Target, damage-inducible protein DinB (possibly a single domain of it): MGSTIMTSSILRELDKEVPSTRNCLERVPENLYGYKPHPTSMELGYLTTLVAQIPLWIAAMIENGEIDLATFTRLSPKSTTEMVSYFEDNIYKAKTSLHNIKDEDLSRTFTLKTQGKVLISQKLEESISEAINHWIHHRGQLTVYMRMNGIPVPSIYGPSADENPFK

Starting design, an 82-residue minibinder: MSDSDDNEEQFKKLMSMIKNKKAKVLEAWFIPVEEDGEESIIAIVFLRNADDDDDDGGEKVAVVDLDAEQKEELLDAVEENQ

Folding the sequences together gives this model.
């Protein structure tokens, strides 16, 4: 029976990040999805989609051992309700994939490709860690977009200007 | 068709799509790569076709190899597409 100390730790980390992420996603109205803070910035809807989608990247890393950016299917949710549903489905897939592997599986090679050309080749564990960091990075960006549009920012790792989880 | 000719054709198509606003640029990555001491740039451009905002597979990815001059051309085109 293989160890699951590391995979269980990743699952707990994922679980801890879900509630505040869902709170962000559900508060962004779809009529603001076209908003950009600067002409070269991502649209709010595109950024929101990235935040909702990255758990699916984790599932694909585990299930397929590779992602090809040219062929990876991308949904573009058009409403707040669809965006939250998309996130929930993606989280479910990520958690299911993590439950189905053992610590020794984390040493497998993951490859990120584009049109078959290898961009990154590294241990699966490193790629999952980077995906979680990438997800949290974009969630941080999302809270700035939210603030700029007067959307209440949820508590994340502690109080925000709008919420104090210690009350 | 050689990989070099195919890449140049893909670059021209991408530039045309962006400059003529046939596609909206959602995101662009410029990844420096090194192969046997030679440097080049892989551009990965995430696009949405401008003629409809459908709910499904309207998003596409374009991948091209660039030199420094082509990178500057693409960056300018992306900025003007915004």

The site on DinB combines a helix bearing Tyr46, loops around Glu43 and from Leu69 to Lys78, and a strand region around Thr114 and Lys117. The binder meets it mainly with three strands. On the first, Leu26 and Glu27 lie against target Tyr46, and Trp29 against Leu69. On the second, Ile42 packs on target Lys117, Ile44 on Leu69 and Thr114, and Phe46 on Arg74. On the third, Val61 touches target Ala70, and Val63 touches Thr114 and Gln115. Binder Lys24, Arg48, Glu59 and Asp65 add salt bridges.

All structures and binding outcomes here are computational estimates, and none has been measured. Each variant is built on, and compared with, the reference, meaning the best design up to that point.

With p.Glu27Asp, predicted affinity is about the same. Binder Glu27 packs on target Tyr46 and hydrogen bonds to it, and aspartate does both despite being a methylene shorter. Either acid seems able to reach the tyrosine. The reference keeps Glu27.

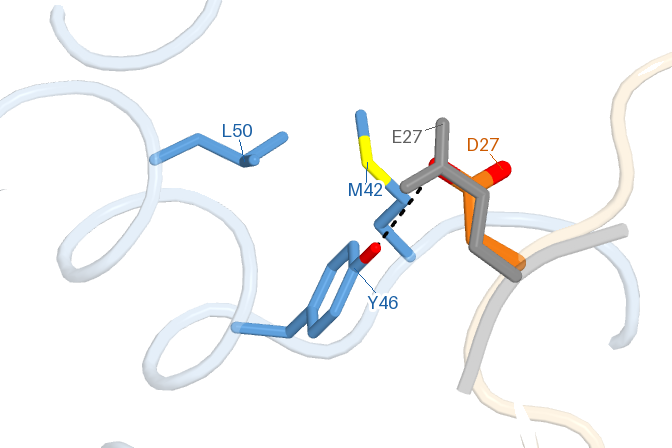
Binder p.Glu27Asp beside target Met42, Tyr46 and Leu50, with the old side chain in gray, the new one in orange and target residues in blue. These views use one predicted model apiece and draw its polar contacts as dashes; the text counts only contacts that most of the models share.

The pair p.Leu26Ile and p.Ile42Val ranks lower. In the reference, Leu26 rests on target Tyr46 and Ile42 on Lys117, but the variant yields no reliable pose from which to read new contacts. Moving a branch toward the backbone at 26 or losing a carbon at 42 could each loosen the packing, and their effects cannot be separated. Neither is kept.

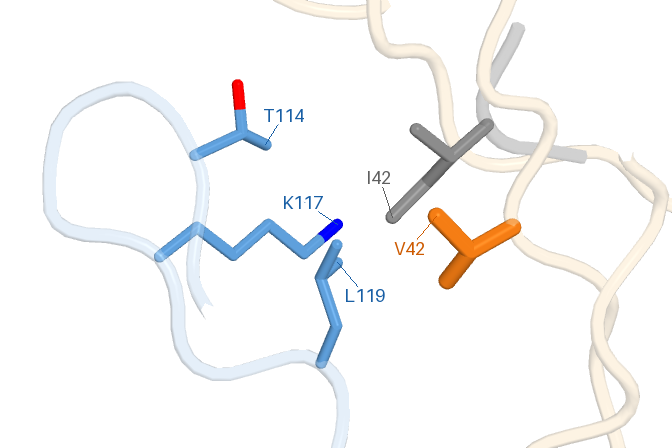
The binder substitution p.Ile42Val near target Thr114, Lys117 and Leu119.

Predicted affinity rises with p.Glu59Ile. In this binder loop, glutamate forms a salt bridge with target Arg74 and a hydrogen bond with Ser76. Isoleucine instead packs along Arg74, Leu75 and Ser76, and its backbone hydrogen bonds to that of Arg74. Close packing and backbone pairing may be worth more here than an ion pair that competes with water. Salt bridges also rearrange: target Lys117 trades binder Asp65 for Glu35, and binder Asp55 pairs with Lys78. This variant becomes the reference.

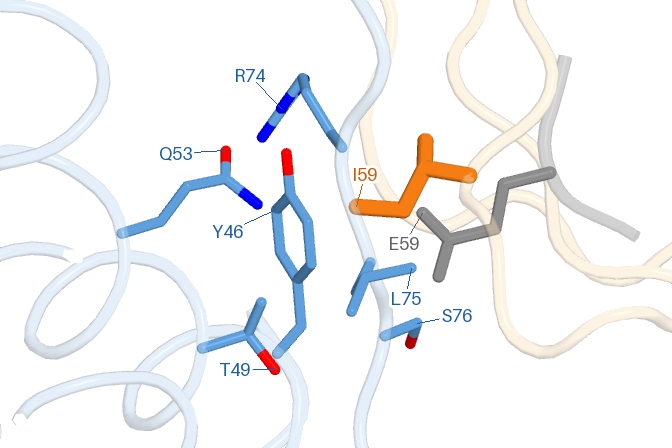
Binder p.Glu59Ile with target Tyr46, Arg74, Leu75 and Ser76 among the surrounding residues.

Combining p.Ile59Trp with p.Val61Tyr makes predicted affinity fall sharply. Ile59 lies along the target's Arg74 loop, and Val61, on the third strand, packs against Leu69 and Ala70. With aromatic rings at both positions, the model cannot place the binder with confidence. Crowding is a plausible cause, though either substitution could be responsible. Ile59 and Val61 stay.

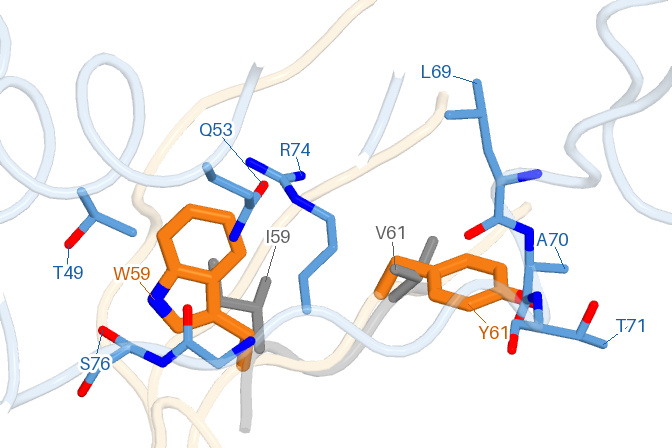
Binder p.Ile59Trp and p.Val61Tyr laid onto the reference pose, near target Leu69, Ala70, Arg74 and Leu75.

The p.Val63Ser variant ranks higher. Valine at this third-strand position now only packs on target Gln115. Serine touches both Thr114 and Gln115, hydrogen bonds to Thr114 and makes a backbone-mediated hydrogen bond with Gln115. A small hydroxyl side chain appears to suit this polar patch better than a branched hydrocarbon. Ser63 is carried forward, although binder Ile59 loses its contact with Leu75 and Gln82 its hydrogen bond to Lys36.

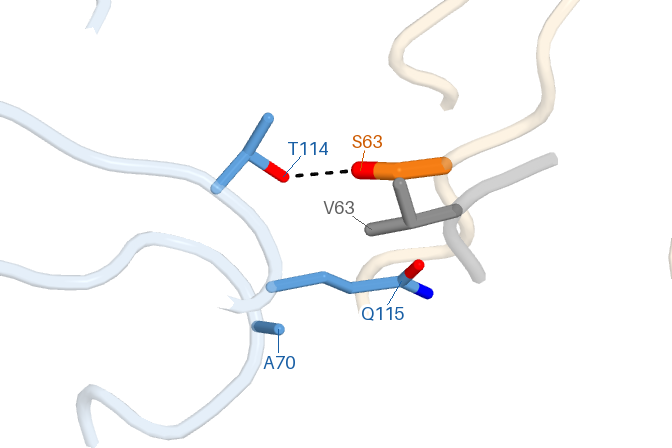
Binder p.Val63Ser next to target Ala70, Thr114 and Gln115.

For p.Ile31Phe, predicted affinity is essentially unchanged. Ile31, on the first strand, only grazes target Leu119, whereas the larger ring packs on Leu119 and Ile120. Other contacts shift, including loss of the hydrogen bond between binder Ser63 and Gln115, which might offset the added hydrophobic contact. The reference retains Ile31.

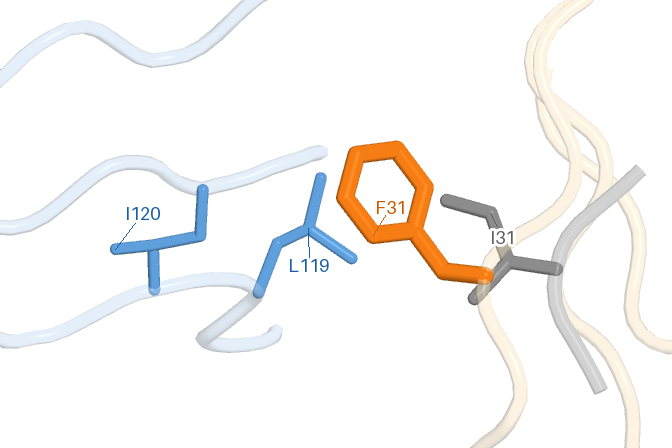
Binder p.Ile31Phe beside target Leu119 and Ile120.

With p.Asp6Glu, the design ranks about level with the reference. Position 6 is in the binder's first helix, and neither acid makes a lasting contact with DinB. A salt bridge from binder Asp65 to target Lys117 reappears without evident benefit. The substitution is not adopted.

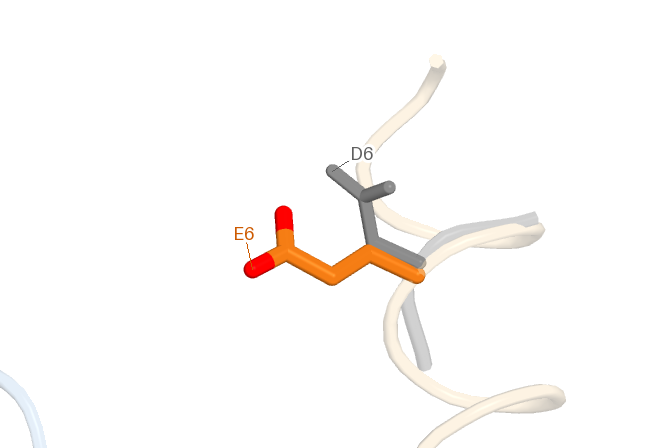
Binder p.Asp6Glu, with no target residue near enough to be drawn.

Predicted affinity is higher with p.Gly58Leu. Lacking a side chain, the loop glycine merely brushes target Arg74, Leu75 and Ser76. Leucine packs on Leu75, which neighboring Ile59 no longer covers. Burying one aliphatic side chain against another is the likely source of the gain, and Leu58 joins the reference.

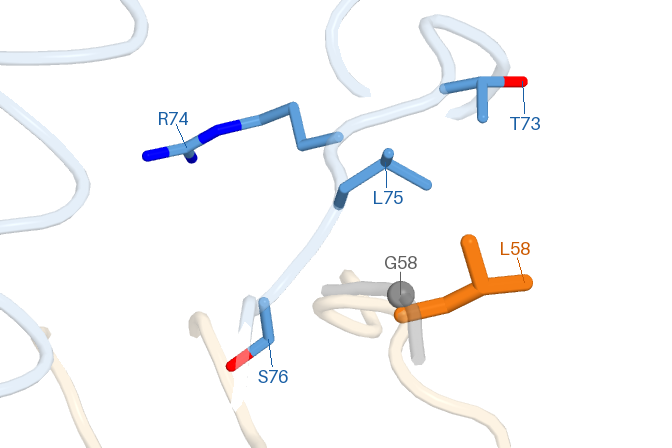
Binder p.Gly58Leu alongside target Thr73, Arg74, Leu75 and Ser76.

The substitution p.Arg48Lys leaves predicted affinity much as it is. Arg48, on the second strand, forms a salt bridge with target Glu43. Lysine keeps the charge but loses the bridge and makes only a glancing contact with Ser76, suggesting that this ion pair contributes little. Arg48 remains.

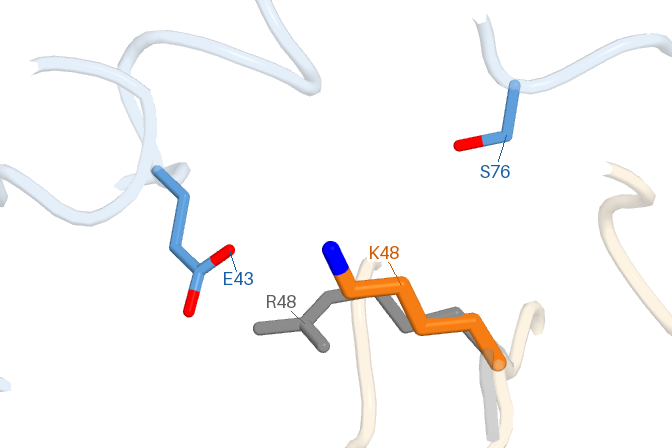
Binder p.Arg48Lys near target Glu43 and Ser76.

Together, p.Ile42Asp and p.Asp52Ser rank far lower. Ile42 packs on target Lys117, but aspartate makes no steady contact there, despite the opposite charges. Loop position 52 stays clear of the target as either aspartate or serine. The pose shifts, and binder Ile31 comes away from Leu119 and Ile59 from Tyr46. Losing the hydrophobic side chain at 42 is the likelier cause, though this variant does not isolate it. Both substitutions are dropped.

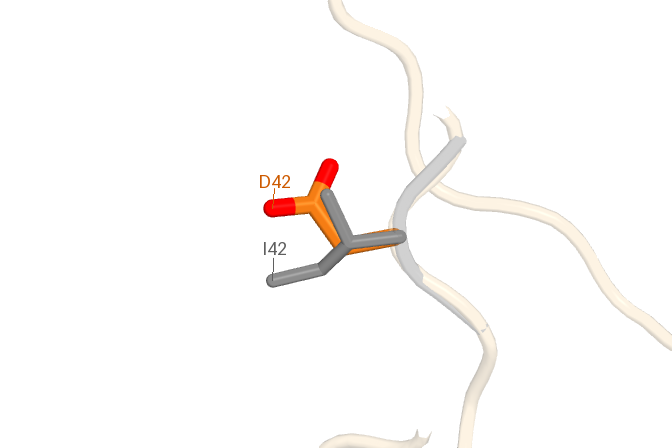
Binder p.Ile42Asp, with the old binder laid onto the new pose and no target residue close enough to be drawn.

Predicted affinity holds roughly steady with p.Ile44Val. On the second strand, Ile44 spans target Leu69 and Thr114, while the shorter valine reaches only Thr114. Both are hydrophobic, β-branched residues suited to a strand, which may be why the trim is tolerated. The reference still carries Ile44.

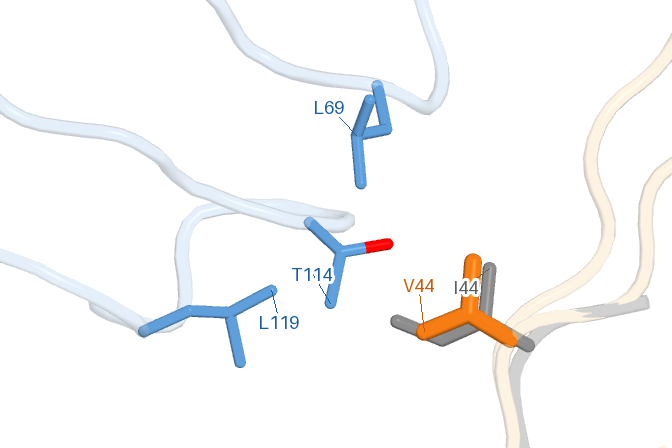
Binder p.Ile44Val among target Leu69, Thr114 and Leu119.

With p.Phe46Leu, predicted affinity falls. The binder's phenylalanine packs on target Leu69 and Arg74, whereas leucine only skims Tyr46 and Arg74. Binder Ile59 also moves from Tyr46 to Leu75. A broad, flat ring seems to fill this space in a way that leucine cannot, so Phe46 is retained.

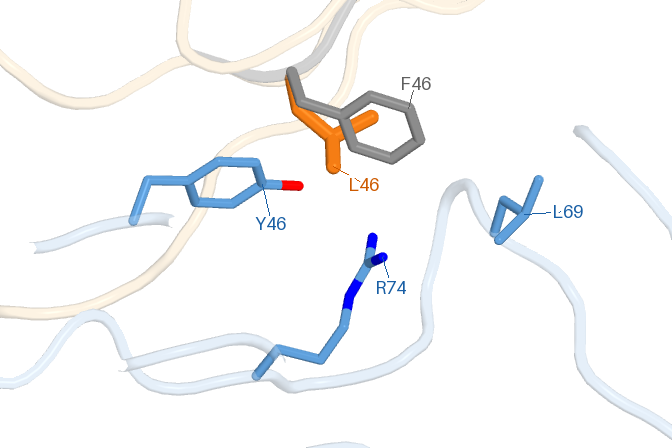
Binder p.Phe46Leu facing target Tyr46, Leu69 and Arg74.

The p.Asp52Met variant ranks about the same as the reference. Aspartate in this loop has no stable partner on DinB, and methionine reaches out to pack on Lys78. Contact between such flexible side chains at the edge of the site probably buries little surface. Asp52 stays.

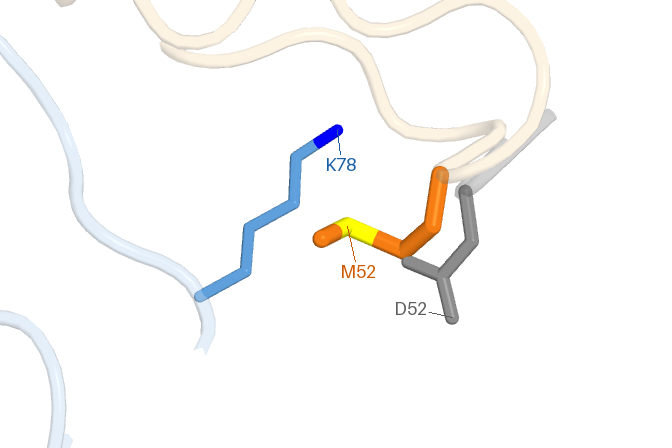
Binder p.Asp52Met beside target Lys78.

When p.Ile31Phe and p.Ile44Val are made together, predicted affinity rises. Where Ile31 touches only target Leu119, Phe31 covers Leu112, Leu119 and Ile120, and Val44 keeps the isoleucine's contacts with Leu69 and Thr114. Binder Glu27 also gains target Met42, Trp29 gains Trp57 and Ile42 gains Leu119, while Val61 loses Leu69. Each substitution is neutral alone, although p.Ile31Phe is tested singly only before Leu58 enters the reference. One reading is that the smaller residue at 44 lets the sheet settle so that the ring fits more fully. Both are carried forward.

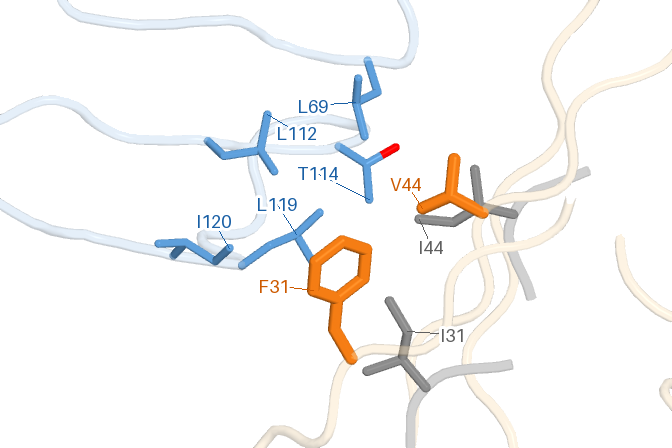
Binder p.Ile31Phe and p.Ile44Val with target Leu69, Leu112, Thr114, Leu119 and Ile120.

Predicted affinity is much lower with p.Glu27Ile. Isoleucine packs on target Met42 and Tyr46, as glutamate does, but cannot hydrogen bond to the tyrosine. Farther away, binder Phe31 loses Leu112 and Ile120, and Phe46 loses Leu69. Since aspartate preserves both the hydrogen bond and the ranking in an earlier reference, that bond probably helps seat the sheet. Glu27 is kept.

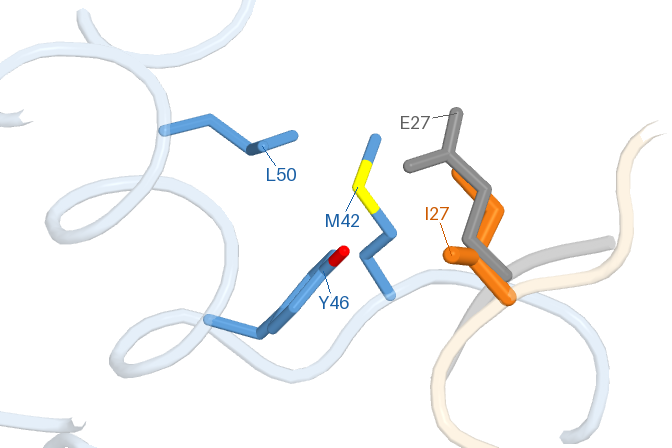
Binder p.Glu27Ile near target Met42, Tyr46 and Leu50.

The best design overall carries p.Ile31Phe, p.Ile44Val, p.Gly58Leu, p.Glu59Ile and p.Val63Ser. Its interface is modelled with confidence, and its predicted affinity is far higher than that of the starting design.

Final design: MSDSDDNEEQFKKLMSMIKNKKAKVLEAWFFPVEEDGEESIIAVVFLRNADDDDDDGLIKVASVDLDAEQKEELLDAVEENQ

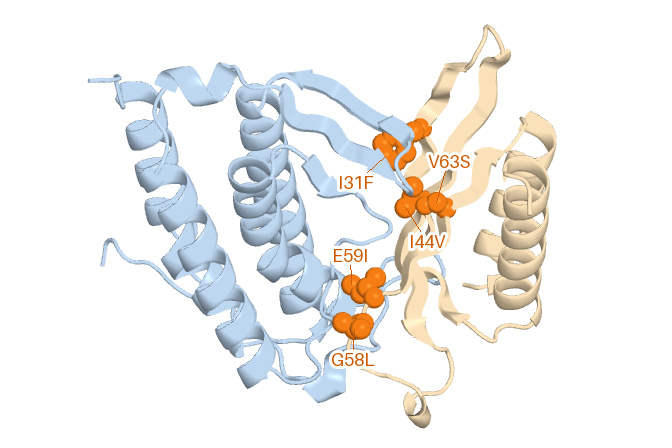
The whole final complex, with DinB in pale blue, the binder in pale orange and side chains that differ from the start as orange spheres.

Against DinB, the predictions favor a largely hydrophobic sheet with well-placed hydrogen bonds. Binder position 27 calls for an acid that can bond to target Tyr46, and position 63 for a small hydroxyl beside Thr114. Phenylalanine suits position 46, against target Leu69 and Arg74. It also suits position 31, over Leu112, Leu119 and Ile120, when accompanied by valine at 44. In the binder loop, aliphatic residues at 58 and 59 cover target Leu75 and Arg74, with backbone pairing alongside. Binder Leu26, Trp29, Ile42 and Val61 complete the packing, though none is tested alone.

The predictions disfavor losing the hydrogen bond at 27 or the ring at 46. On the less certain evidence of paired substitutions, they also argue against large aromatics at 59 and 61 together, an acid at 42, and isoleucine at 26 with valine at 42. The single changes tried at 6, 48 and 52 make little predicted difference.